Engineer: The surface our nanobody covers is a mostly helical patch, rich in arginine and lysine, on the di-trans-poly-cis-decaprenylcistransferase of Ferroglobus. Both chains are numbered sequentially.

Target: MRKLIEKIYVKKLEKSLRKENLPKSVMVVTDFASLRRNFEKFLQFVDWCRKFSVENVVICVDSMDNDFVNNFSKLEAEVELIGKNGVKKFGKGLPKVFVNVGITGKEEILLAVKEILKKKDLSEIDLNSIEKMIEENLRFKIQPDLIIKADDSVPEFLIWQIVYSELYFLDADWESFRYIDFLRCLRDYQRRERRYGR

Starting nanobody: QVKLQQSGGGLVQPGGSLRLSCAASESISSYDFPGWYRQAPGNQRELVATIDIDDFTIYADSVKGRFTISRDNAKNTVYLQMNNLEPGDTAVYYCNLNDYDDDDNAKDYWGQGTQVTVSS

In silico complex, binder last:
């Protein structure tokens, strides 16, 4: 009886979601310890994103062991892993998965300014164009529509890109995140846009 | 452990109305699938209606348009308003609290049952 209601609920909730107001880019913020404890959950999460035609997934972690990087090959997706020590690219398919290993949003902005100053004299920099120059030099050129975060603190990653993102806090850690939680998150995302747009 | 106390029910004529109540000993908003089920003699227990935390409702086809599920989180109570009752609605009605769970050890709490009888 219980398994039947779960199947009915999932099917009806999936059908109630509109196709046109789904997030194209989803950002996950967690720590490496949580990701390591249940990487299978992240594999499932990417499959859920693929099911709903999410184009980009960004996962942000504080750190990552070098030997863990190979686990991302299990994703059946194009992966770009970006850390302080360089960039690794591998895999094929959608969604595109970007892995931010320890680059804070503050650091990303500072690096963008450094790149601008390498190419331009201060006398050439127009205050009206600075915003666009920074955007062009960010490491991550993804603007997340939806952010999923394990705690209720302000995200420290992609702070320039997330100005208009919808923020969803998990009640528990990443490891307990369920498929119906993902569906309810998408439902809330669509309801927030309706309330805003009135 | 959660206690569910049902009230309402009884004998009504066809076309009549009843309202069932189910008061929980703790918050109902912490459960994924608050709902009502029914069982007629010789039949399996079947879903009547369920309501989620955001008032997303599911009704059995046989009761759509006649029954309305609702809740009052302040009173920890789930309701079933039953209108235009038919003899086929005669059953024992059970309220239930349960959660979505991929494991076999999910919690599943039932009320004591309330007889509803629709007779000409």
């Amino acid at each position: 009886m219980r398994k039947l209601i779960e199947k009915i609920y999932v099917k009806k909730l999936e059908k109630s979601l509109r196709k046109e107001n789904l997030p194209k880019s989803v950002m996950v913020v967690t720590d490496f310890a949580s990701l390591r404890r249940n990487f299978e959950k992240f594999l499932q999460f990417v499959d859920w994103c693929r099911k709903f035609s999410v184009e980009n997934v960004v996962i942000c972690v504080d750190s990552m062991d070098n030997d863990f990087v190979n686990n991302f090959s299990k994703l059946e997706a194009e992966v770009e892993l970006i850390g302080k020590n360089g960039v690794k690219k591998f895999g094929k398919g959608l969604p595109k998965v970007f892995v931010n290993v320890g680059i804070t949003g503050k650091e990303e902005i500072l690096l963008a300014v450094k790149e601008i100053l390498k190419k331009k004299d201060l006398s050439e920099i127009d205050l009206n164009s600075i915003e666009k120059m920074i955007e062009e030099n960010l490491r991550f050129k993804i603007q997340p529509d939806l952010i999923i975060k394990a705690d209720d603190s302000v995200p420290e990653f992609l702070i320039w890109q997330i100005v208009y993102s919808e923020l969803y806090f998990l009640d528990a850690d990443w490891e307990s995140f369920r498929y119906i939680d993902f569906l309810r998150c998408l439902r809330d995302y669509q309801r927030r846009e309706r309330r805003y747009g009135r | 452990q959660v206690k569910l106390q049902q009230s309402g029910g009884g004998l009504v004529q066809p076309g009549g109305s009843l309202r069932l109540s189910c008061a929980a000993s703790e918050s109902i908003s912490s459960y994924d699938f608050p709902g009502w089920y029914r069982q007629a003699p010789g039949n399996q227990r079947e879903l009547v209606a369920t309501i989620d935390i955001d008032d997303f409702t599911i009704y059995a086809d046989s009761v759509k348009g006649r029954f309305t599920i609702s809740r009052d989180n302040a009173k920890n109570t789930v309701y079933l308003q039953m209108n235009n009752l038919e003899p086929g609605d005669t059953a024992v009605y059970y309220c239930n609290l349960n959660d979505y769970d991929d494991d076999d050890n999910a919690k599943d709490y039932w009320g004591q049952g309330t007889q509803v009888t629709v007779s000409s």

Analyst: The patch joins the target's N-terminal helix to a stretch running from R178 to R191. All the structures and binding effects we discuss are computed, not measured.

Engineer: What does Y100L do in the binder's CDR3?

Analyst: It is predicted to diminish binding sharply. The tyrosine lies against target E6, R178 and I180, with a backbone hydrogen bond to R178. The mutant cannot be placed reliably, so I can only infer that leucine is a poor substitute for a flat ring here.

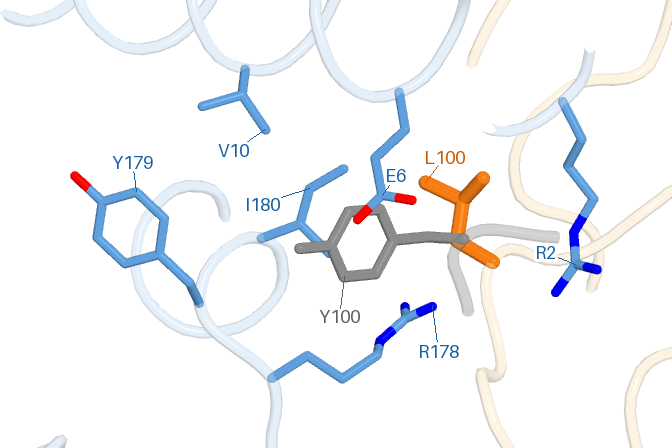
Y100L near target E6, R178 and I180, with the old side chain gray, the new one orange and target residues blue. These views use one predicted model apiece and draw its polar contacts as dashes; a bond that most other predictions lack is treated as absent in the text.

Engineer: And I58K, in CDR2?

Analyst: Predicted affinity falls steeply, leaving no dependable pose. The isoleucine rests on target I8, Y9 and K12. Lysine plausibly spoils that hydrophobic contact while bringing positive charge near K12.

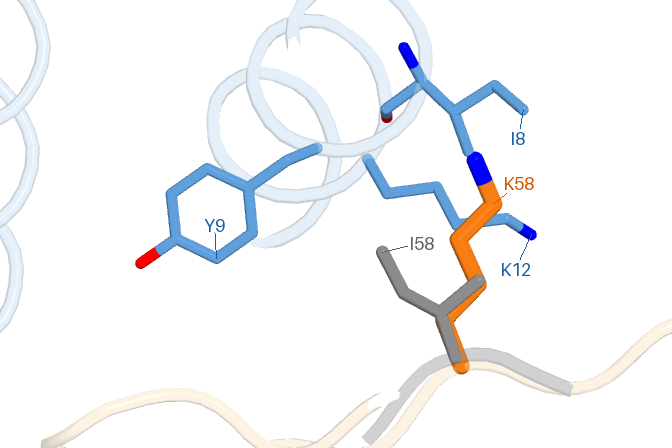
I58K overlaid on the earlier pose, beside target I8, Y9 and K12.

Engineer: How does F33H fare in CDR1?

Analyst: It ranks far lower. The phenylalanine covers target I5, E6 and Y9. The mutant's placement is uncertain, but histidine may be too polar for that spot.

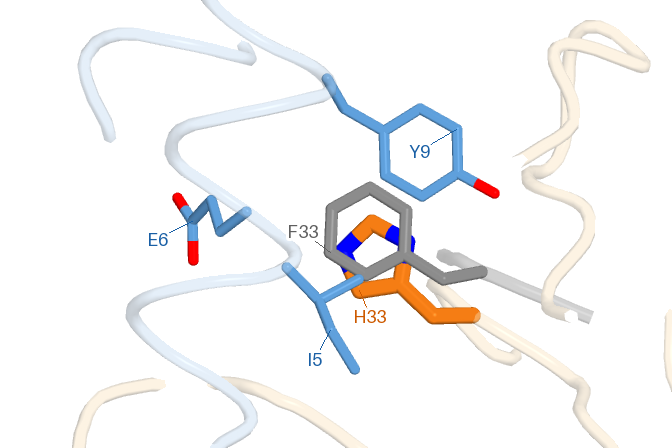
F33H with target I5, E6 and Y9.

Engineer: What about Y100W?

Analyst: That is a much poorer predicted binder, with no trustworthy binding mode. Aromatic character alone seems insufficient: tryptophan's double ring may not fit where tyrosine meets target E6, R178 and I180.

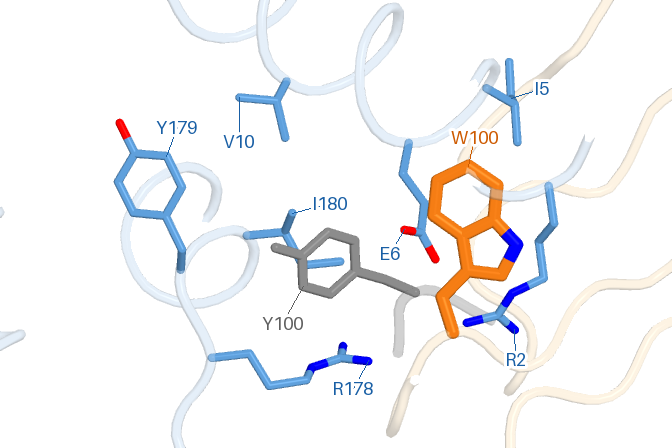
Y100W overlaid on the earlier pose, near target E6, R178 and I180.

Engineer: Take F33W+N98E+D99E.

Analyst: This mutant is far less likely to bind, by the model, and its position is unresolved. Tryptophan could crowd the target helix at I5 and Y9. In CDR3, N98 and D99 only graze target R2, with D99 also brushing E6. The edits' effects cannot be separated.

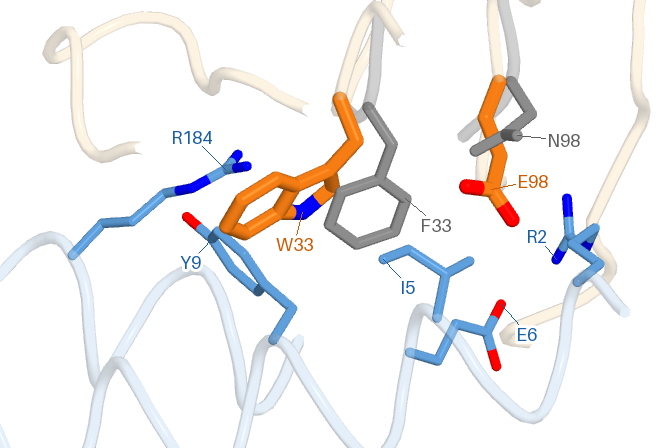
F33W+N98E overlaid on the earlier pose, near target R2, I5, E6 and Y9.

Engineer: What happens with D54E, in CDR2?

Analyst: It ranks much lower, despite keeping the charge. The aspartate forms salt bridges with target R187 and R191. No convincing pose emerges with glutamate, whose extra methylene may carry the carboxylate out of register.

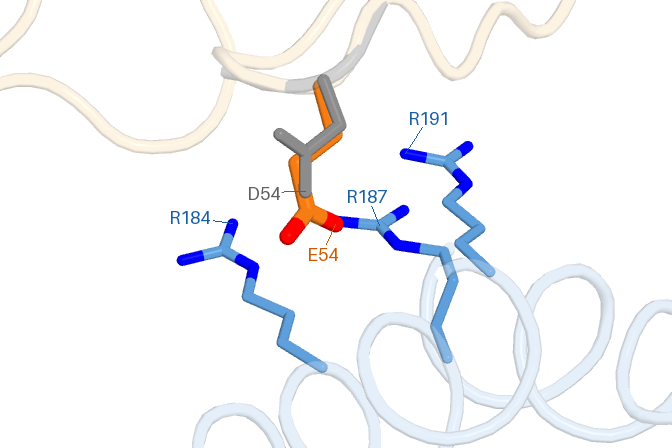
D54E overlaid on the earlier pose, beside target R184, R187 and R191.

Engineer: And D32E+I58N+D101F?

Analyst: Predicted affinity drops heavily. In CDR1, D32 pairs with target R178 and R184 and touches I180, while CDR3's D101 makes backbone hydrogen bonds with target K3 and E6. A longer acid at 32, a polar 58 or a bulky 101 could each hurt, and no reliable structure distinguishes them.

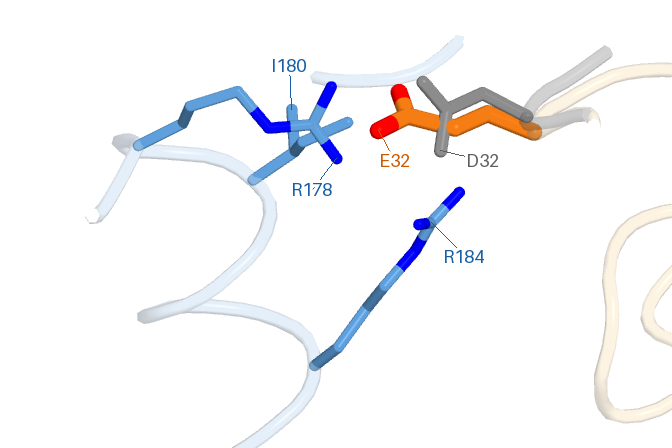
D32E overlaid on the earlier pose, near target R178, I180 and R184.

Engineer: Where does D52W+Y100V+D101W land?

Analyst: It ranks far below the working design and cannot be positioned with confidence. CDR2's D52 hydrogen-bonds to target Y9 and forms a salt bridge with R187, which tryptophan cannot do. The ring at 100 also goes and 101 gains bulk, so the cause is ambiguous.

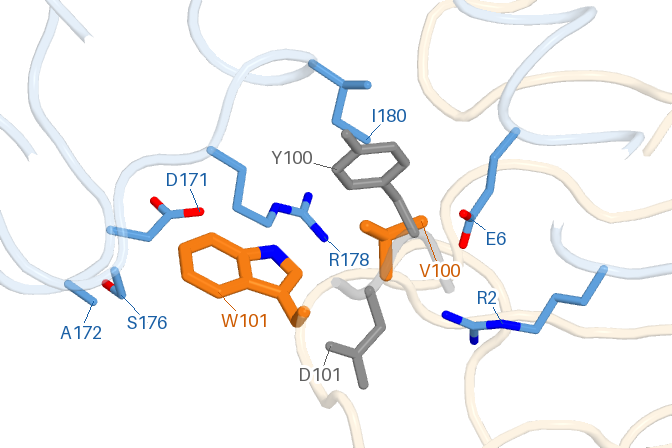
Y100V+D101W overlaid on the earlier pose, near target R2, E6, R178 and I180.

Engineer: How about D52N+Y100H+D101E?

Analyst: The combination is predicted to diminish binding greatly, with no settled pose. Asparagine lacks the charge that pairs with target R187, histidine offers I180 a smaller, more polar ring, and glutamate lengthens an acid near E6. Any of these might contribute.

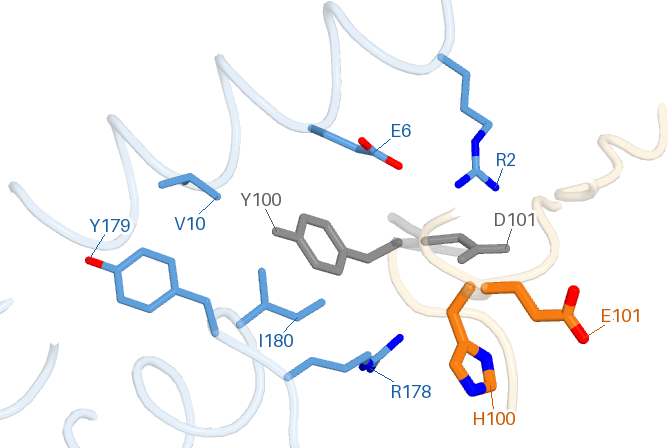
Y100H+D101E overlaid on the earlier pose, near target E6, R178 and I180.

Engineer: What does D32I do?

Analyst: It makes a far poorer predicted binder. Its contacts are uncertain, but isoleucine cannot form the salt bridges to target R178 and R184, and any hydrophobic contact with I180 apparently fails to compensate.

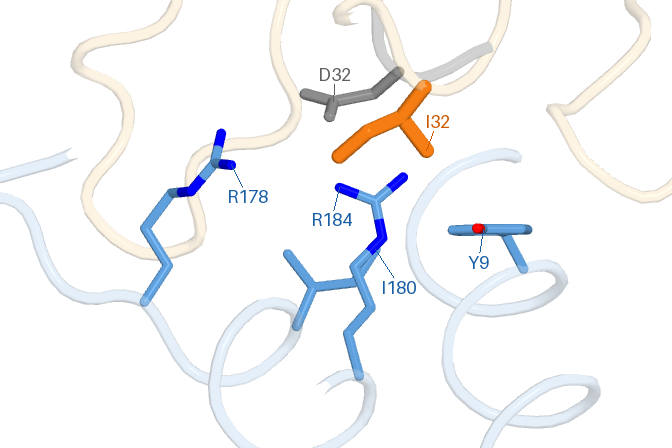
D32I with target R178, I180 and R184.

Engineer: And A106G, in CDR3?

Analyst: Predicted affinity rises, and this becomes the working design. Alanine leans on target R2, which glycine only skims. The gains lie nearby: binder D102 forms a salt bridge with target K41 and contacts R178, while binder D104 makes a backbone hydrogen bond with R2. Glycine's flexibility may let the loop resettle.

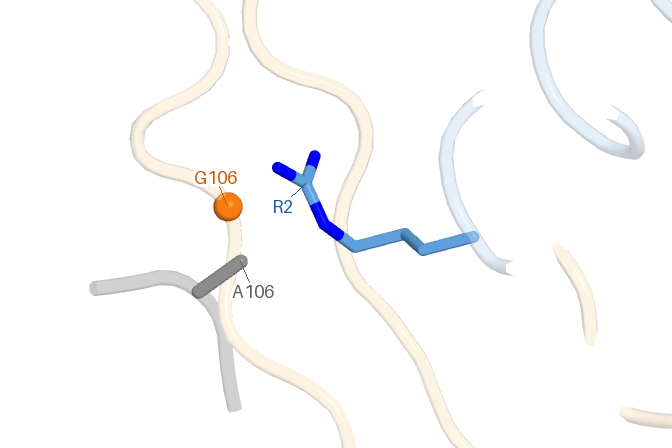
A106G beside target R2.

Engineer: On that background, what about D32S+I58S+D108P?

Analyst: The mutant is much less likely to bind, by the model, and finds no clear pose. The serines give up the charge facing target R178 and R184 and the bulk facing I8 and Y9. D108 hardly reaches target R2, though proline could distort CDR3. None is tested alone.

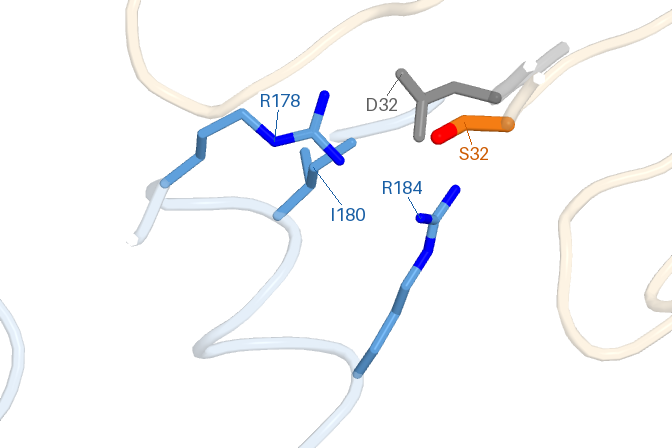
D32S overlaid on the earlier pose, near target R178, I180 and R184.

Engineer: How does D32F compare?

Analyst: It ranks far lower, and its placement is doubtful. A ring can stack against arginine, but that seems no replacement for aspartate's salt bridges to target R178 and R184.

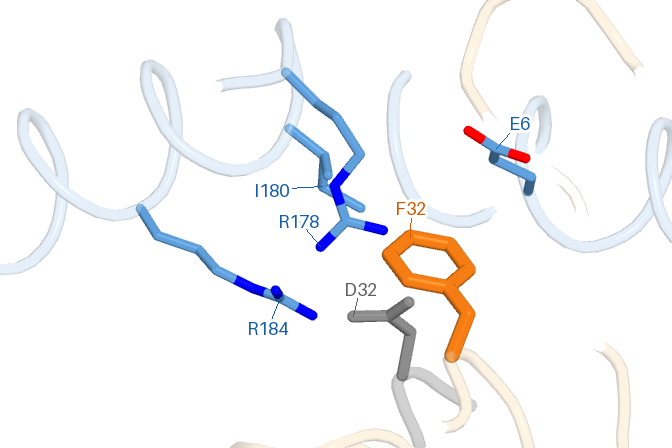
D32F with target E6, R178, I180 and R184.

Engineer: What comes of Y100E?

Analyst: Predicted affinity plunges, with no credible arrangement. Although target R178 is close, glutamate probably sacrifices the ring's contact with I180 and risks repulsion from E6.

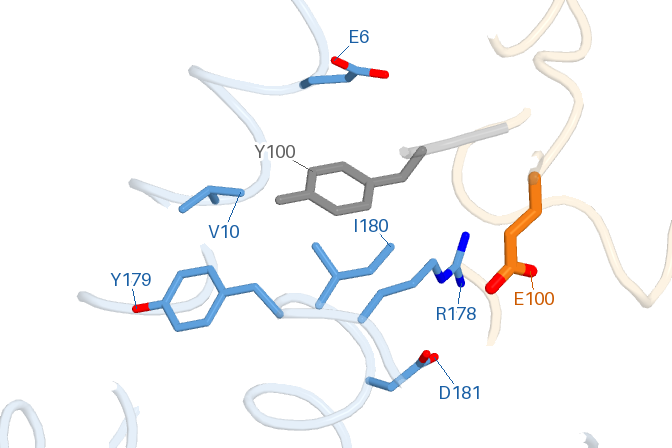
Y100E overlaid on the earlier pose, near target E6, R178 and I180.

Engineer: And I58L+Y100T+K107R?

Analyst: That is a much poorer predicted binder, with an undetermined pose. Leucine changes the shape presented to target I8, Y9 and K12, and CDR3's K107 scarcely meets target R2. Losing the ring at 100 is a plausible cause, given Y100L and Y100E, but is not isolated.

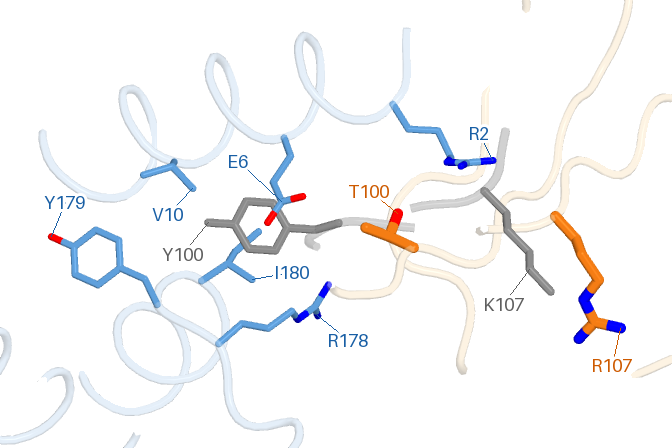
Y100T+K107R near target R2, E6, R178 and I180.

Engineer: What about F33L+F56M+Y100F?

Analyst: Together they are predicted to boost binding, and all are kept. L33 retains target Y9 but loses E6. In CDR2, M56 adds target L13 to the contacts with Y9 and K12. F100 keeps E6, I180 and the backbone bond to R178, and gains R2, suggesting that tyrosine's hydroxyl is dispensable.

Elsewhere, binder D32 and G106 gain backbone hydrogen bonds with target R184 and R2 respectively, and D54 settles against R191. Binder D32, T50 and N98 lose their respective contacts with target I180, I5 and R2. No single edit can take the credit.

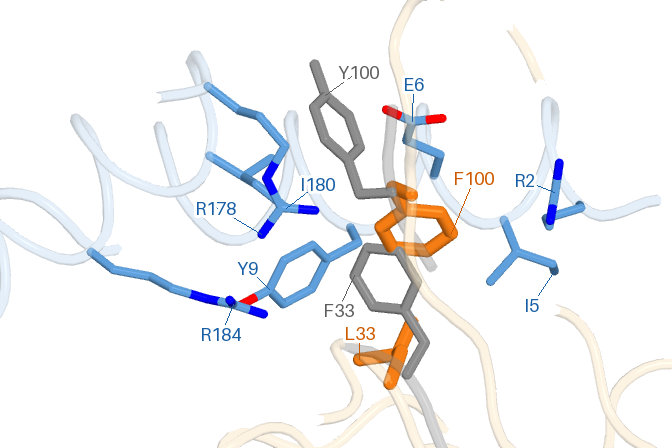
Y100F+F33L near target R2, E6, Y9, R178 and I180.

Engineer: Which design is best overall?

Analyst: F33L+F56M+Y100F+A106G, which ranks far higher than the start, with moderate confidence in its predicted interface.

Final nanobody: QVKLQQSGGGLVQPGGSLRLSCAASESISSYDLPGWYRQAPGNQRELVATIDIDDMTIYADSVKGRFTISRDNAKNTVYLQMNNLEPGDTAVYYCNLNDFDDDDNGKDYWGQGTQVTVSS

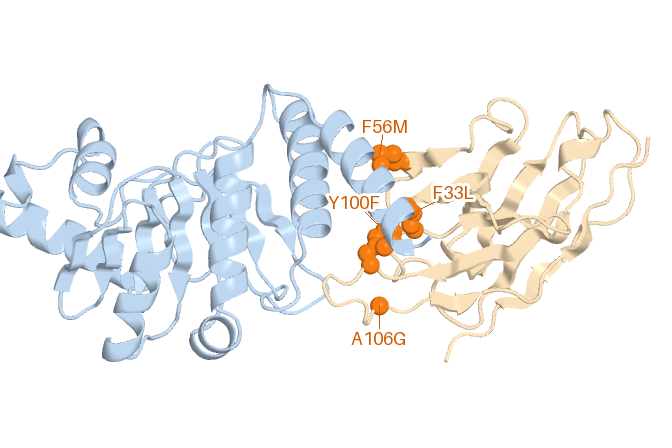
The final complex, with the target pale blue, the binder pale orange and side chains differing from the start as orange spheres.

Engineer: So what does this target want from a binder?

Analyst: The predictions favor short acids facing its arginines: binder D32 at R178 and R184, D52 at R187, and D54 at R187 and R191. Along the target helix from I5 to L13, they favor hydrophobic side chains, here binder L33, L47, M56 and I58. Position 100 suits a six-membered aromatic ring against target E6 and I180, and 106 suits glycine, its backbone bonded to target R2.

They argue against removing the charge at 32, lengthening the acid at 54, histidine at 33, lysine at 58, and a larger or nonaromatic side chain at 100. Acid also needs careful placement: in the final model, binder D104 pairs with target K3, but D102 sits close to the like-charged E6.